Editing a minibinder against an AraC effector-binding domain

The surface this binder covers combines a helical patch of aromatic and charged side chains, strands bearing tyrosines, and loops that offer backbone hydrogen bonds. It belongs to an AraC effector-binding domain-containing protein from Anaerococcus, and the sequence shown may be one domain of that protein.

Target: MQVNVDKKLAFKIAGQSFTIKNREDAEDIKKEFLKEYEELIKSFGSAFGLMEYNAIDQNYNYFIGFEICDPDLIENNNFIINEIPESTYLEVPVDTDGGIKEAYRYTYEDYFPNKKYFHGLGPDIEFYQYDEENNSIGNTKLFICLRENPHA

Starting minibinder, 74 residues: MSEEERERLEELLEQLEIAQDHYERTERRLEDLEENSKDGEFDDEMLFLRIRLINIQAQIEGIIEQIEEILEAN

Modelled complex:
């Protein structure tokens, strides 16, 4: 698995927010969103899913939507804005052989135990990309927020 | 220390206790699954618990940093 550590500038995503108890509950939400907004995905080329755990409330926030530069596009779809601050991310490719599950397994079972970075306070970011040749939408990258160890 | 800072410190200490207890319970659950796992039976659940543990730890560290900032300012 070849991964990169890069800084990602702050960006905005317009979409929908869901509070869920179990991480796996996001899969159905994702499927319904991608079906409902298929034409927007084709127009934008891609979409983002953000997963963030809350250790105090013991639940997840799943946010799914589109990166935008112009907030006026939001009004037509009743989306809300999620601003993601500049941060450092582990970029993990999603291979067709292993899929998104293998990208998560590598990150959390292989990468974090053996590297100088800790998980940051930002979300896990799933990147969904429209494949025009196959008229399909799939995960192609995973971005995991990192925190540098100040003593490493 | 201002009254606002004291109230925030008390809230952070409560959150830290909640997060630490949650971490320990999650860790014990993962250990139980690892001990009883056969032929990949619990692989998905174990992965989700490892993801959760790492996220809880990040939040614990964030809470501790906020506590330290208050204490260092005073």
């Amino acid at each position: 698995m070849q991964v990169n550590v890069d800084k990602k500038l702050a960006f905005k995503i317009a979409g929908q927010s869901f509070t869920i108890k179990n991480r796996e509950d996001a899969e159905d939400i994702k499927k319904e969103f991608l079906k409902e907004y298929e034409e927007l995905i084709k127009s934008f080329g891609s979409a983002f899913g953000l997963m963030e755990y809350n250790a105090i409330d013991q639940n997840y926030n799943y946010f799914i939507g589109f990166e935008i530069c112009d907030p006026d596009l939001i009004e037509n779809n009743n989306f809300i804005i999620n601003e993601i601050p500049e941060s450092t991310y582990l970029e993990v490719p999603v291979d067709t052989d292993g899929g998104i599950k293998e990208a998560y397994r590598y990150t959390y079972e292989d990468y974090f135990p053996n590297k100088k970075y800790f998980h940051g306070l930002g979300p896990d970011i799933e990147f969904y990309q429209y494949d025009e040749e196959n008229n399909s939408i799939g995960n192609t990258k995973l971005f995991i927020c990192l925190r540098e160890n100040p003593h490493a | 220390m201002s009254e606002e800072e004291r109230e925030r410190l008390e809230e952070l200490l409560e959150q830290l206790e909640i997060a630490q207890d949650h971490y320990e319970r999650t860790e014990r659950r993962l250990e139980d699954l690892e001990e009883n796992s056969k032929d990949g039976e619990f692989d998905d659940e174990m992965l989700f618990l490892r993801i959760r543990l790492i996220n809880i730890q990040a939040q614990i560290e964030g809470i501790i940093e906020q506590i330290e900032e208050i204490l260092e300012a005073n």

Every structure here is computed, and every binding outcome is inferred from those models rather than measured.

The binder's first helix meets the target around Y53 to Q58, while its second supplies most of the interface. Each variant is built on the best design so far, the incumbent, and compared with it. Residues belong to the binder unless introduced as the target's.

The first variant is H22N. H22, on the first helix, hydrogen-bonds to target Y53 and lies against target A55 and Q58. Predicted binding is stronger, and this becomes the incumbent. N22 keeps the hydrogen bond and adds one to the backbone of target A55, while R25 gains one to target Q58. The compact amide probably fits these polar groups better than the ring.

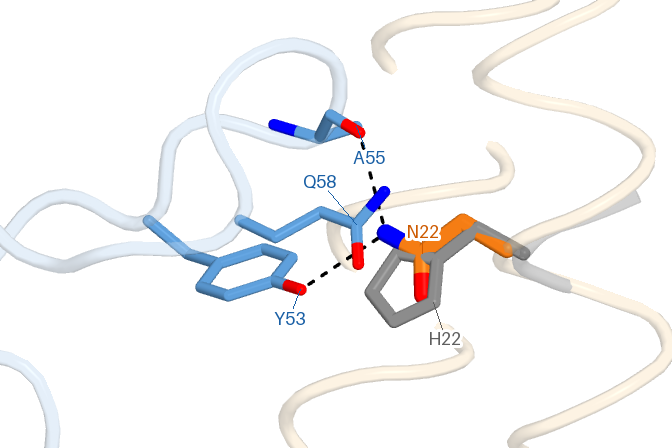
H22N beside target Y53, A55 and Q58, with the old side chain gray, the new one orange and target residues blue. Each close-up shows one of several predicted models, with close polar atoms joined by dashes; the text goes by what most predictions agree on, which may be fewer bonds.

R25Y/I51M/I63V replaces that arginine and two second-helix residues: I51, against target Y104 and Y108, and I63, which grazes target I56. Predicted binding is about the same, so the incumbent stays. Y25 and V63 find no lasting partner, but M51 also reaches target R23 and N55 hydrogen-bonds to target Y108. Gains may offset losses.

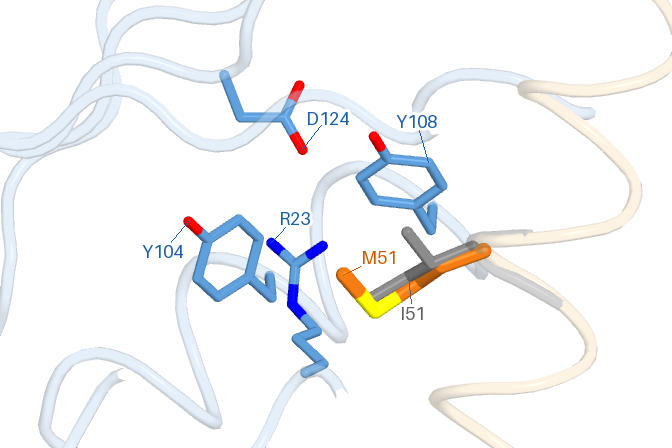
I51M among target R23, Y104, Y108 and D124.

N22F/R25Y/F48Y changes the residues bonded to target Y53, A55 and Q58, along with F48, which rests on target R23 and E24. The set is predicted to be harmful and is dropped. F22 touches target Y53 and Q58 without hydrogen bonding, Y25 makes no stable contact, Y48 keeps only target R23, and R52 loses its bond to target Y60. Lost hydrogen bonds are a plausible cause.

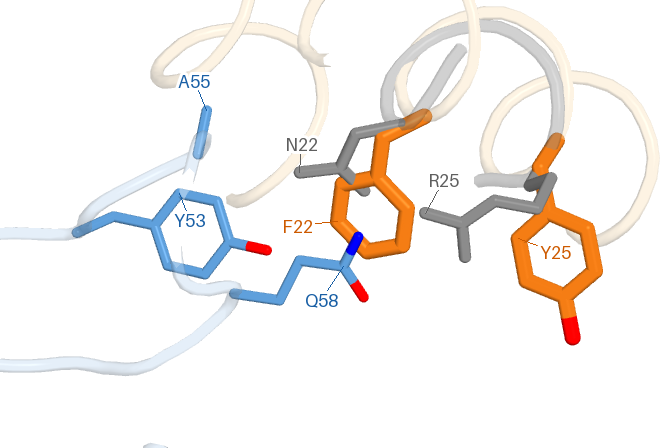
N22F and R25Y near target Y53, A55 and Q58.

N22F/L47F/E65R alters the hydrogen-bonding N22, L47 beside target R105 and E109, and E65, which forms a salt bridge with target R147. Predicted binding is much weaker. F22 again lacks the amide's bonds, F47 reaches target Y104 as I51 loses it, and R65 sits close to target R147. Repulsion between the arginines probably adds to the cost, though no edit is isolated.

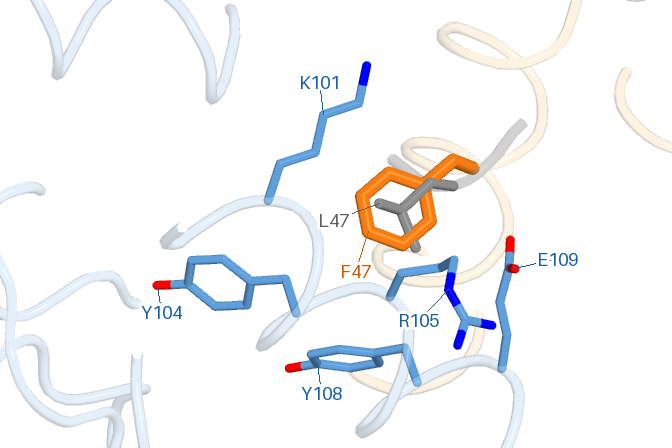
L47F beside target Y104, R105 and E109.

L47K/R50W/I51W edits residues facing the helical patch: L47 touches target R105 and E109, R50 pairs with that glutamate, and I51 meets target Y104 and Y108. The combination is predicted to be very harmful. The binder cannot be placed reliably, so there are no new contacts to interpret. Two tryptophans may be too bulky here, and a lysine may be unwelcome near target R105.

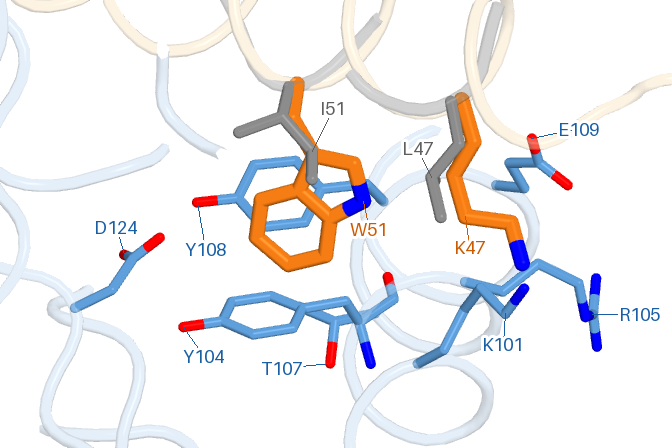
I51W and L47K laid onto the incumbent's pose, with target Y104, R105, Y108 and E109.

In Q15N/I54Y/N55H, the outgoing Q15 touches target I56, I54 sits against target Y108, F112 and H119, and N55 meets that same histidine. Predicted binding is stronger, and all three edits are carried forward. N15 and Y54 keep their predecessors' partners, while H55 adds hydrogen bonds to target Y108 and D124 and contact with target P123. D44 also gains a salt bridge to target R105. Histidine's two ring nitrogens may suit this polar site, and tyrosine its aromatic neighbors, but the credit belongs to the set.

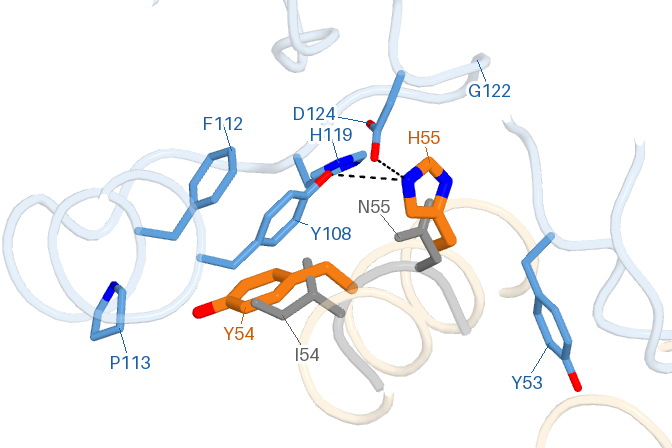
N55H and I54Y with target Y108, F112, H119 and D124.

A19F enlarges a first-helix alanine that only brushes target A55 and I56. The edit is predicted to be harmful. F19 presses against both, but N15 loses target I56, and N22 and R25 lose target Q58. The ring seems to make its contacts at its neighbors' expense.

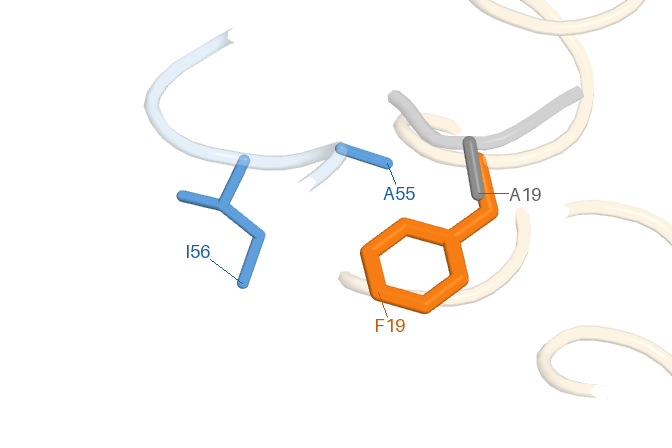
A19F beside target A55 and I56.

E61P replaces a second-helix glutamate paired with target R147. Predicted binding hardly changes, and the incumbent stands. P61 just skims the arginine, E65 loses its bridge too, and H55 trades its bond to target Y108 for contacts with target E52 and Y53. The bridges may contribute little, though the contacts do not explain why a helix-disrupting proline is tolerated.

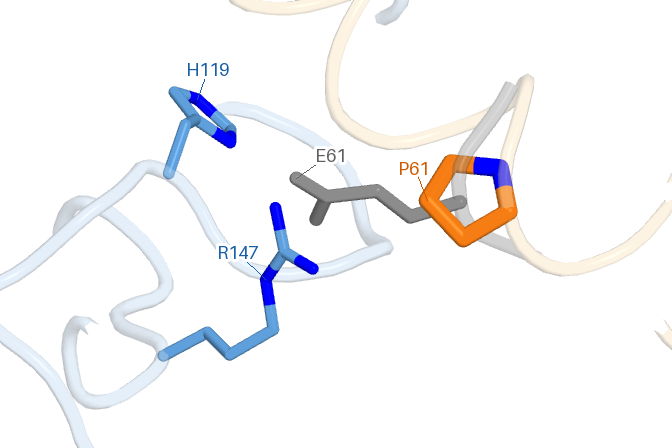
E61P near target H119 and R147.

F48W enlarges the ring lying on target R23 and E24. It is predicted to be harmless, with no gain to keep. W48 holds target R23 and exchanges target E24 for Y104, apparently an even trade.

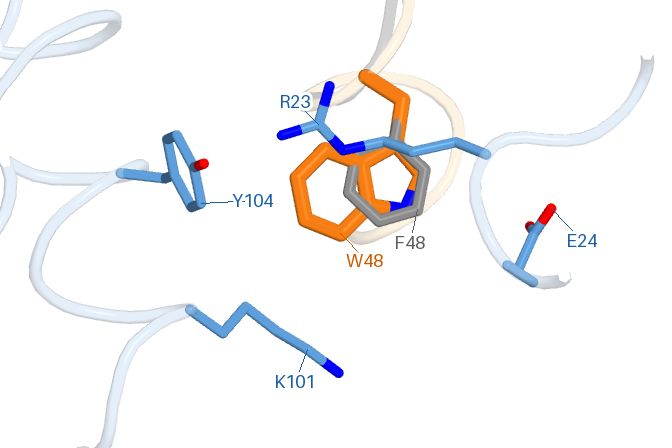
F48W with target R23, E24, K101 and Y104.

D21N/F48Y/I51M changes D21, which has no regular partner, F48 on target R23 and E24, and I51 on target Y104 and Y108. Predicted binding stays level. N21 remains free, Y48 keeps both partners, M51 adds target R23, and H55 slips off target P123. These conservative swaps probably preserve the packing that matters.

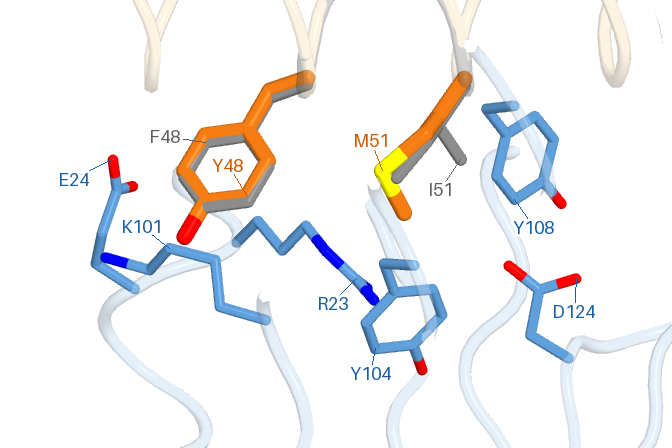
I51M and F48Y among target R23, E24, Y104 and Y108.

N22V/L47H/I51A replaces the amide bonded to target Y53 and A55, the leucine on target Y104, R105 and E109, and the isoleucine on target Y104 and Y108. Predicted binding is far weaker. The binder shifts: V22 disengages, A51 retains only target Y108, and D44 loses its bridge to target R105. H47 hydrogen-bonds to target E109, but this seemingly cannot repay the lost bonds and hydrophobic bulk.

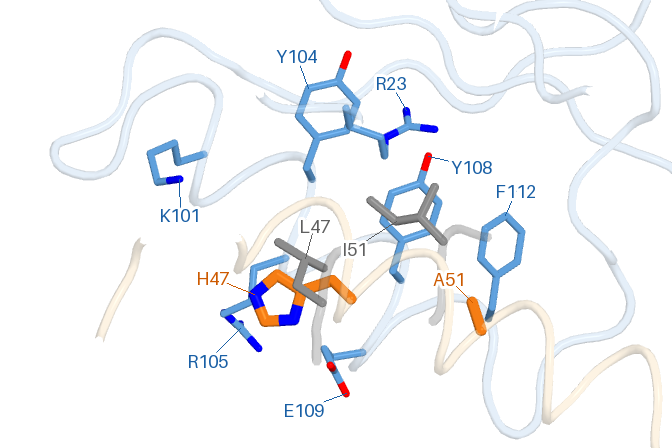
L47H and I51A with target Y104, R105, Y108 and E109.

F48Y alone adds a hydroxyl to the ring contacting target R23 and E24. Predicted binding is essentially unchanged. Y48 keeps only target R23, suggesting that the other contact is dispensable. With R25Y also tolerated in one combination, N22F becomes the likeliest cause of the earlier N22F/R25Y/F48Y result.

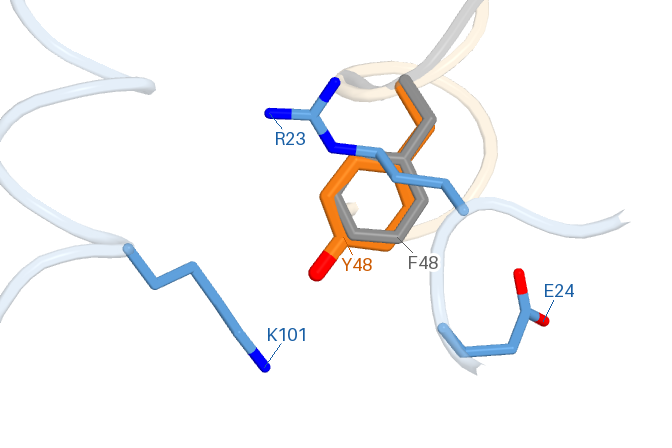
F48Y beside target R23, E24 and K101.

R52Q/Y54I/Q59H edits the middle of the second helix. R52 touches target Y53 and bonds to target Y60, Y54 lies on target Y108, F112 and H119, and Q59 bonds to the backbone of target Y53 and A55. Together the edits are predicted to be harmful. Q52 bonds to target Y53 and Y60, and I54 keeps the same partners, but H59 loses the backbone bond to target Y53 and contact with target L121. Those losses, or the smaller surface at position 54, may be responsible.

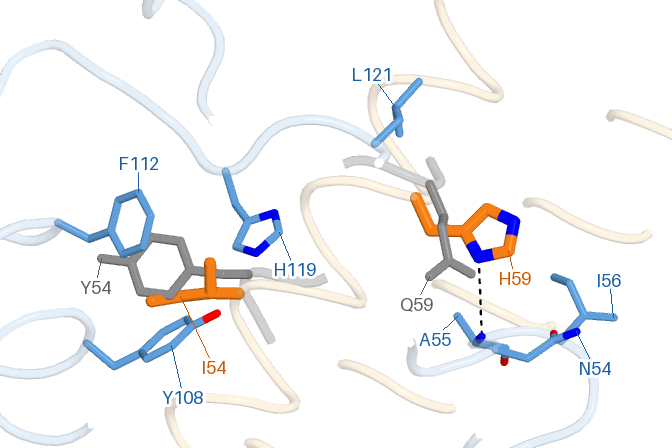
Q59H and Y54I with target A55, I56, Y108, F112, H119 and L121.

D43E/F48Y/E61L changes D43, in glancing contact with target R105, F48 on target R23 and E24, and E61, paired with target R147. The predicted effect is neutral. The longer E43 forms a salt bridge with target R105, Y48 keeps both partners, and L61 leans on target R147. One bridge may replace the other, or neither may matter much.

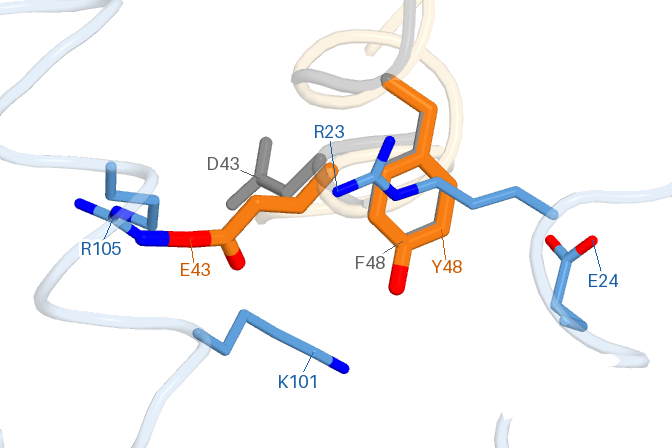
F48Y and D43E near target R23, E24 and R105.

F48Q puts an amide in place of the ring on target R23 and E24. This is predicted to be harmless. Q48 hydrogen-bonds to target R23, while D44 loses its bridge to target R105. A polar contact can apparently stand in for aromatic packing here.

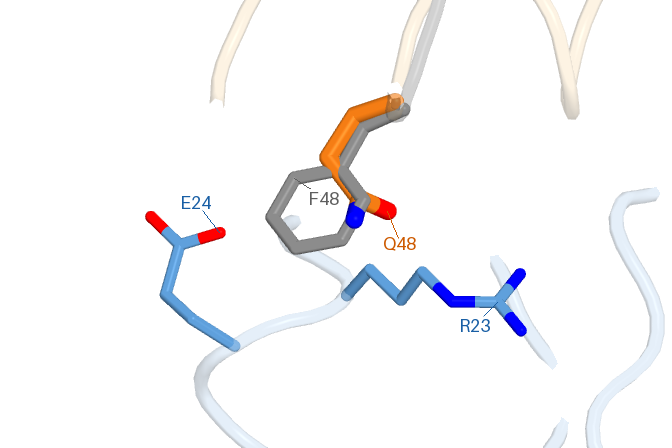
F48Q beside target R23 and E24.

E65D shortens an acid paired with target R147. Predicted binding holds steady. D65 still forms the salt bridge, so the extra reach seems unnecessary.

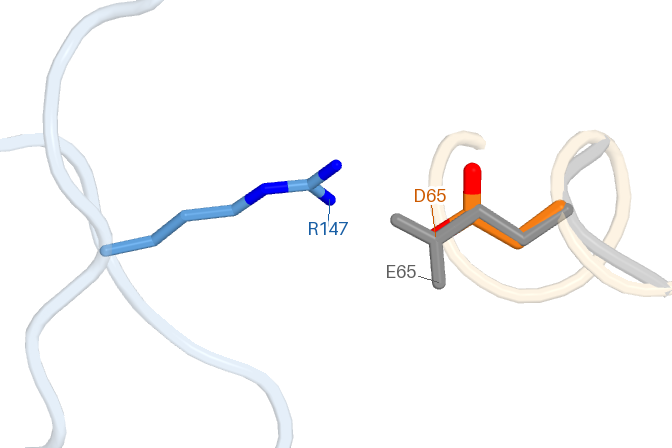
E65D with target R147.

L47I/R50K/E65S changes the leucine on target Y104, R105 and E109, and the residues bridging to target E109 and R147. The set is predicted to be harmless but is not adopted. I47 keeps target R105 and E109, K50 preserves its bridge, and S65 loses contact. Similar chemistry probably suffices at positions 47 and 50, and the bridge from position 65 looks optional.

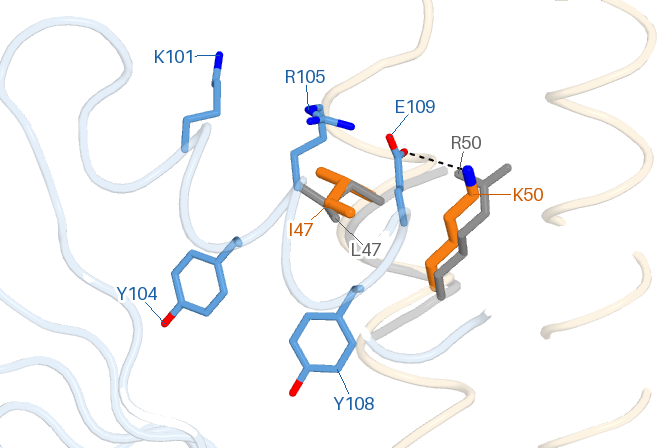
L47I and R50K among target Y104, R105 and E109.

The best design overall carries Q15N/H22N/I54Y/N55H. Its predicted binding is much stronger than that of the starting design, and its interface is modelled with confidence.

Final design: MSEEERERLEELLENLEIAQDNYERTERRLEDLEENSKDGEFDDEMLFLRIRLYHIQAQIEGIIEQIEEILEAN

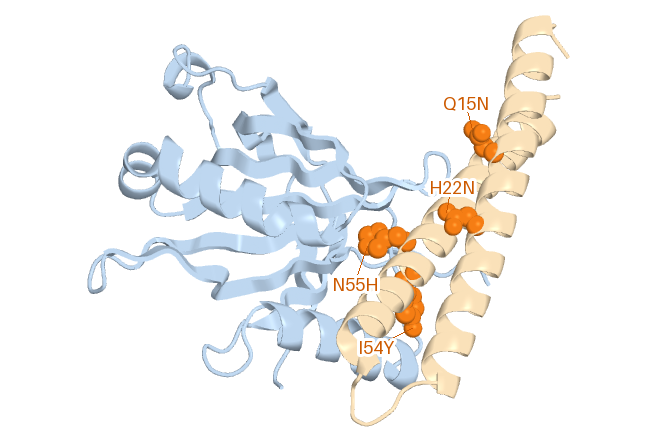
The final complex, with the target pale blue, the binder pale orange and side chains that differ from the start as orange spheres.

The predictions favor a binder that combines well-placed hydrogen bonds with moderate hydrophobic bulk. The clearest preference is asparagine at position 22, bonding to target Y53 and the backbone of target A55. Grouped edits support, less directly, histidine at 55 for target Y108 and D124, tyrosine at 54 against the target's aromatic cluster, and glutamine at 59 for the target backbone. Along the helical patch, they favor leucine or isoleucine at 47, isoleucine or methionine at 51, and a positive charge at 50 facing target E109.

Position 48 accepts aromatic rings or glutamine, and the salt bridges from 61 and 65 appear expendable. The models argue against phenylalanine at 19 and, from combined edits only, against hydrophobic residues at 22, large changes of size or polarity across 47, 50 and 51, and a positive charge at 65 beside target R147.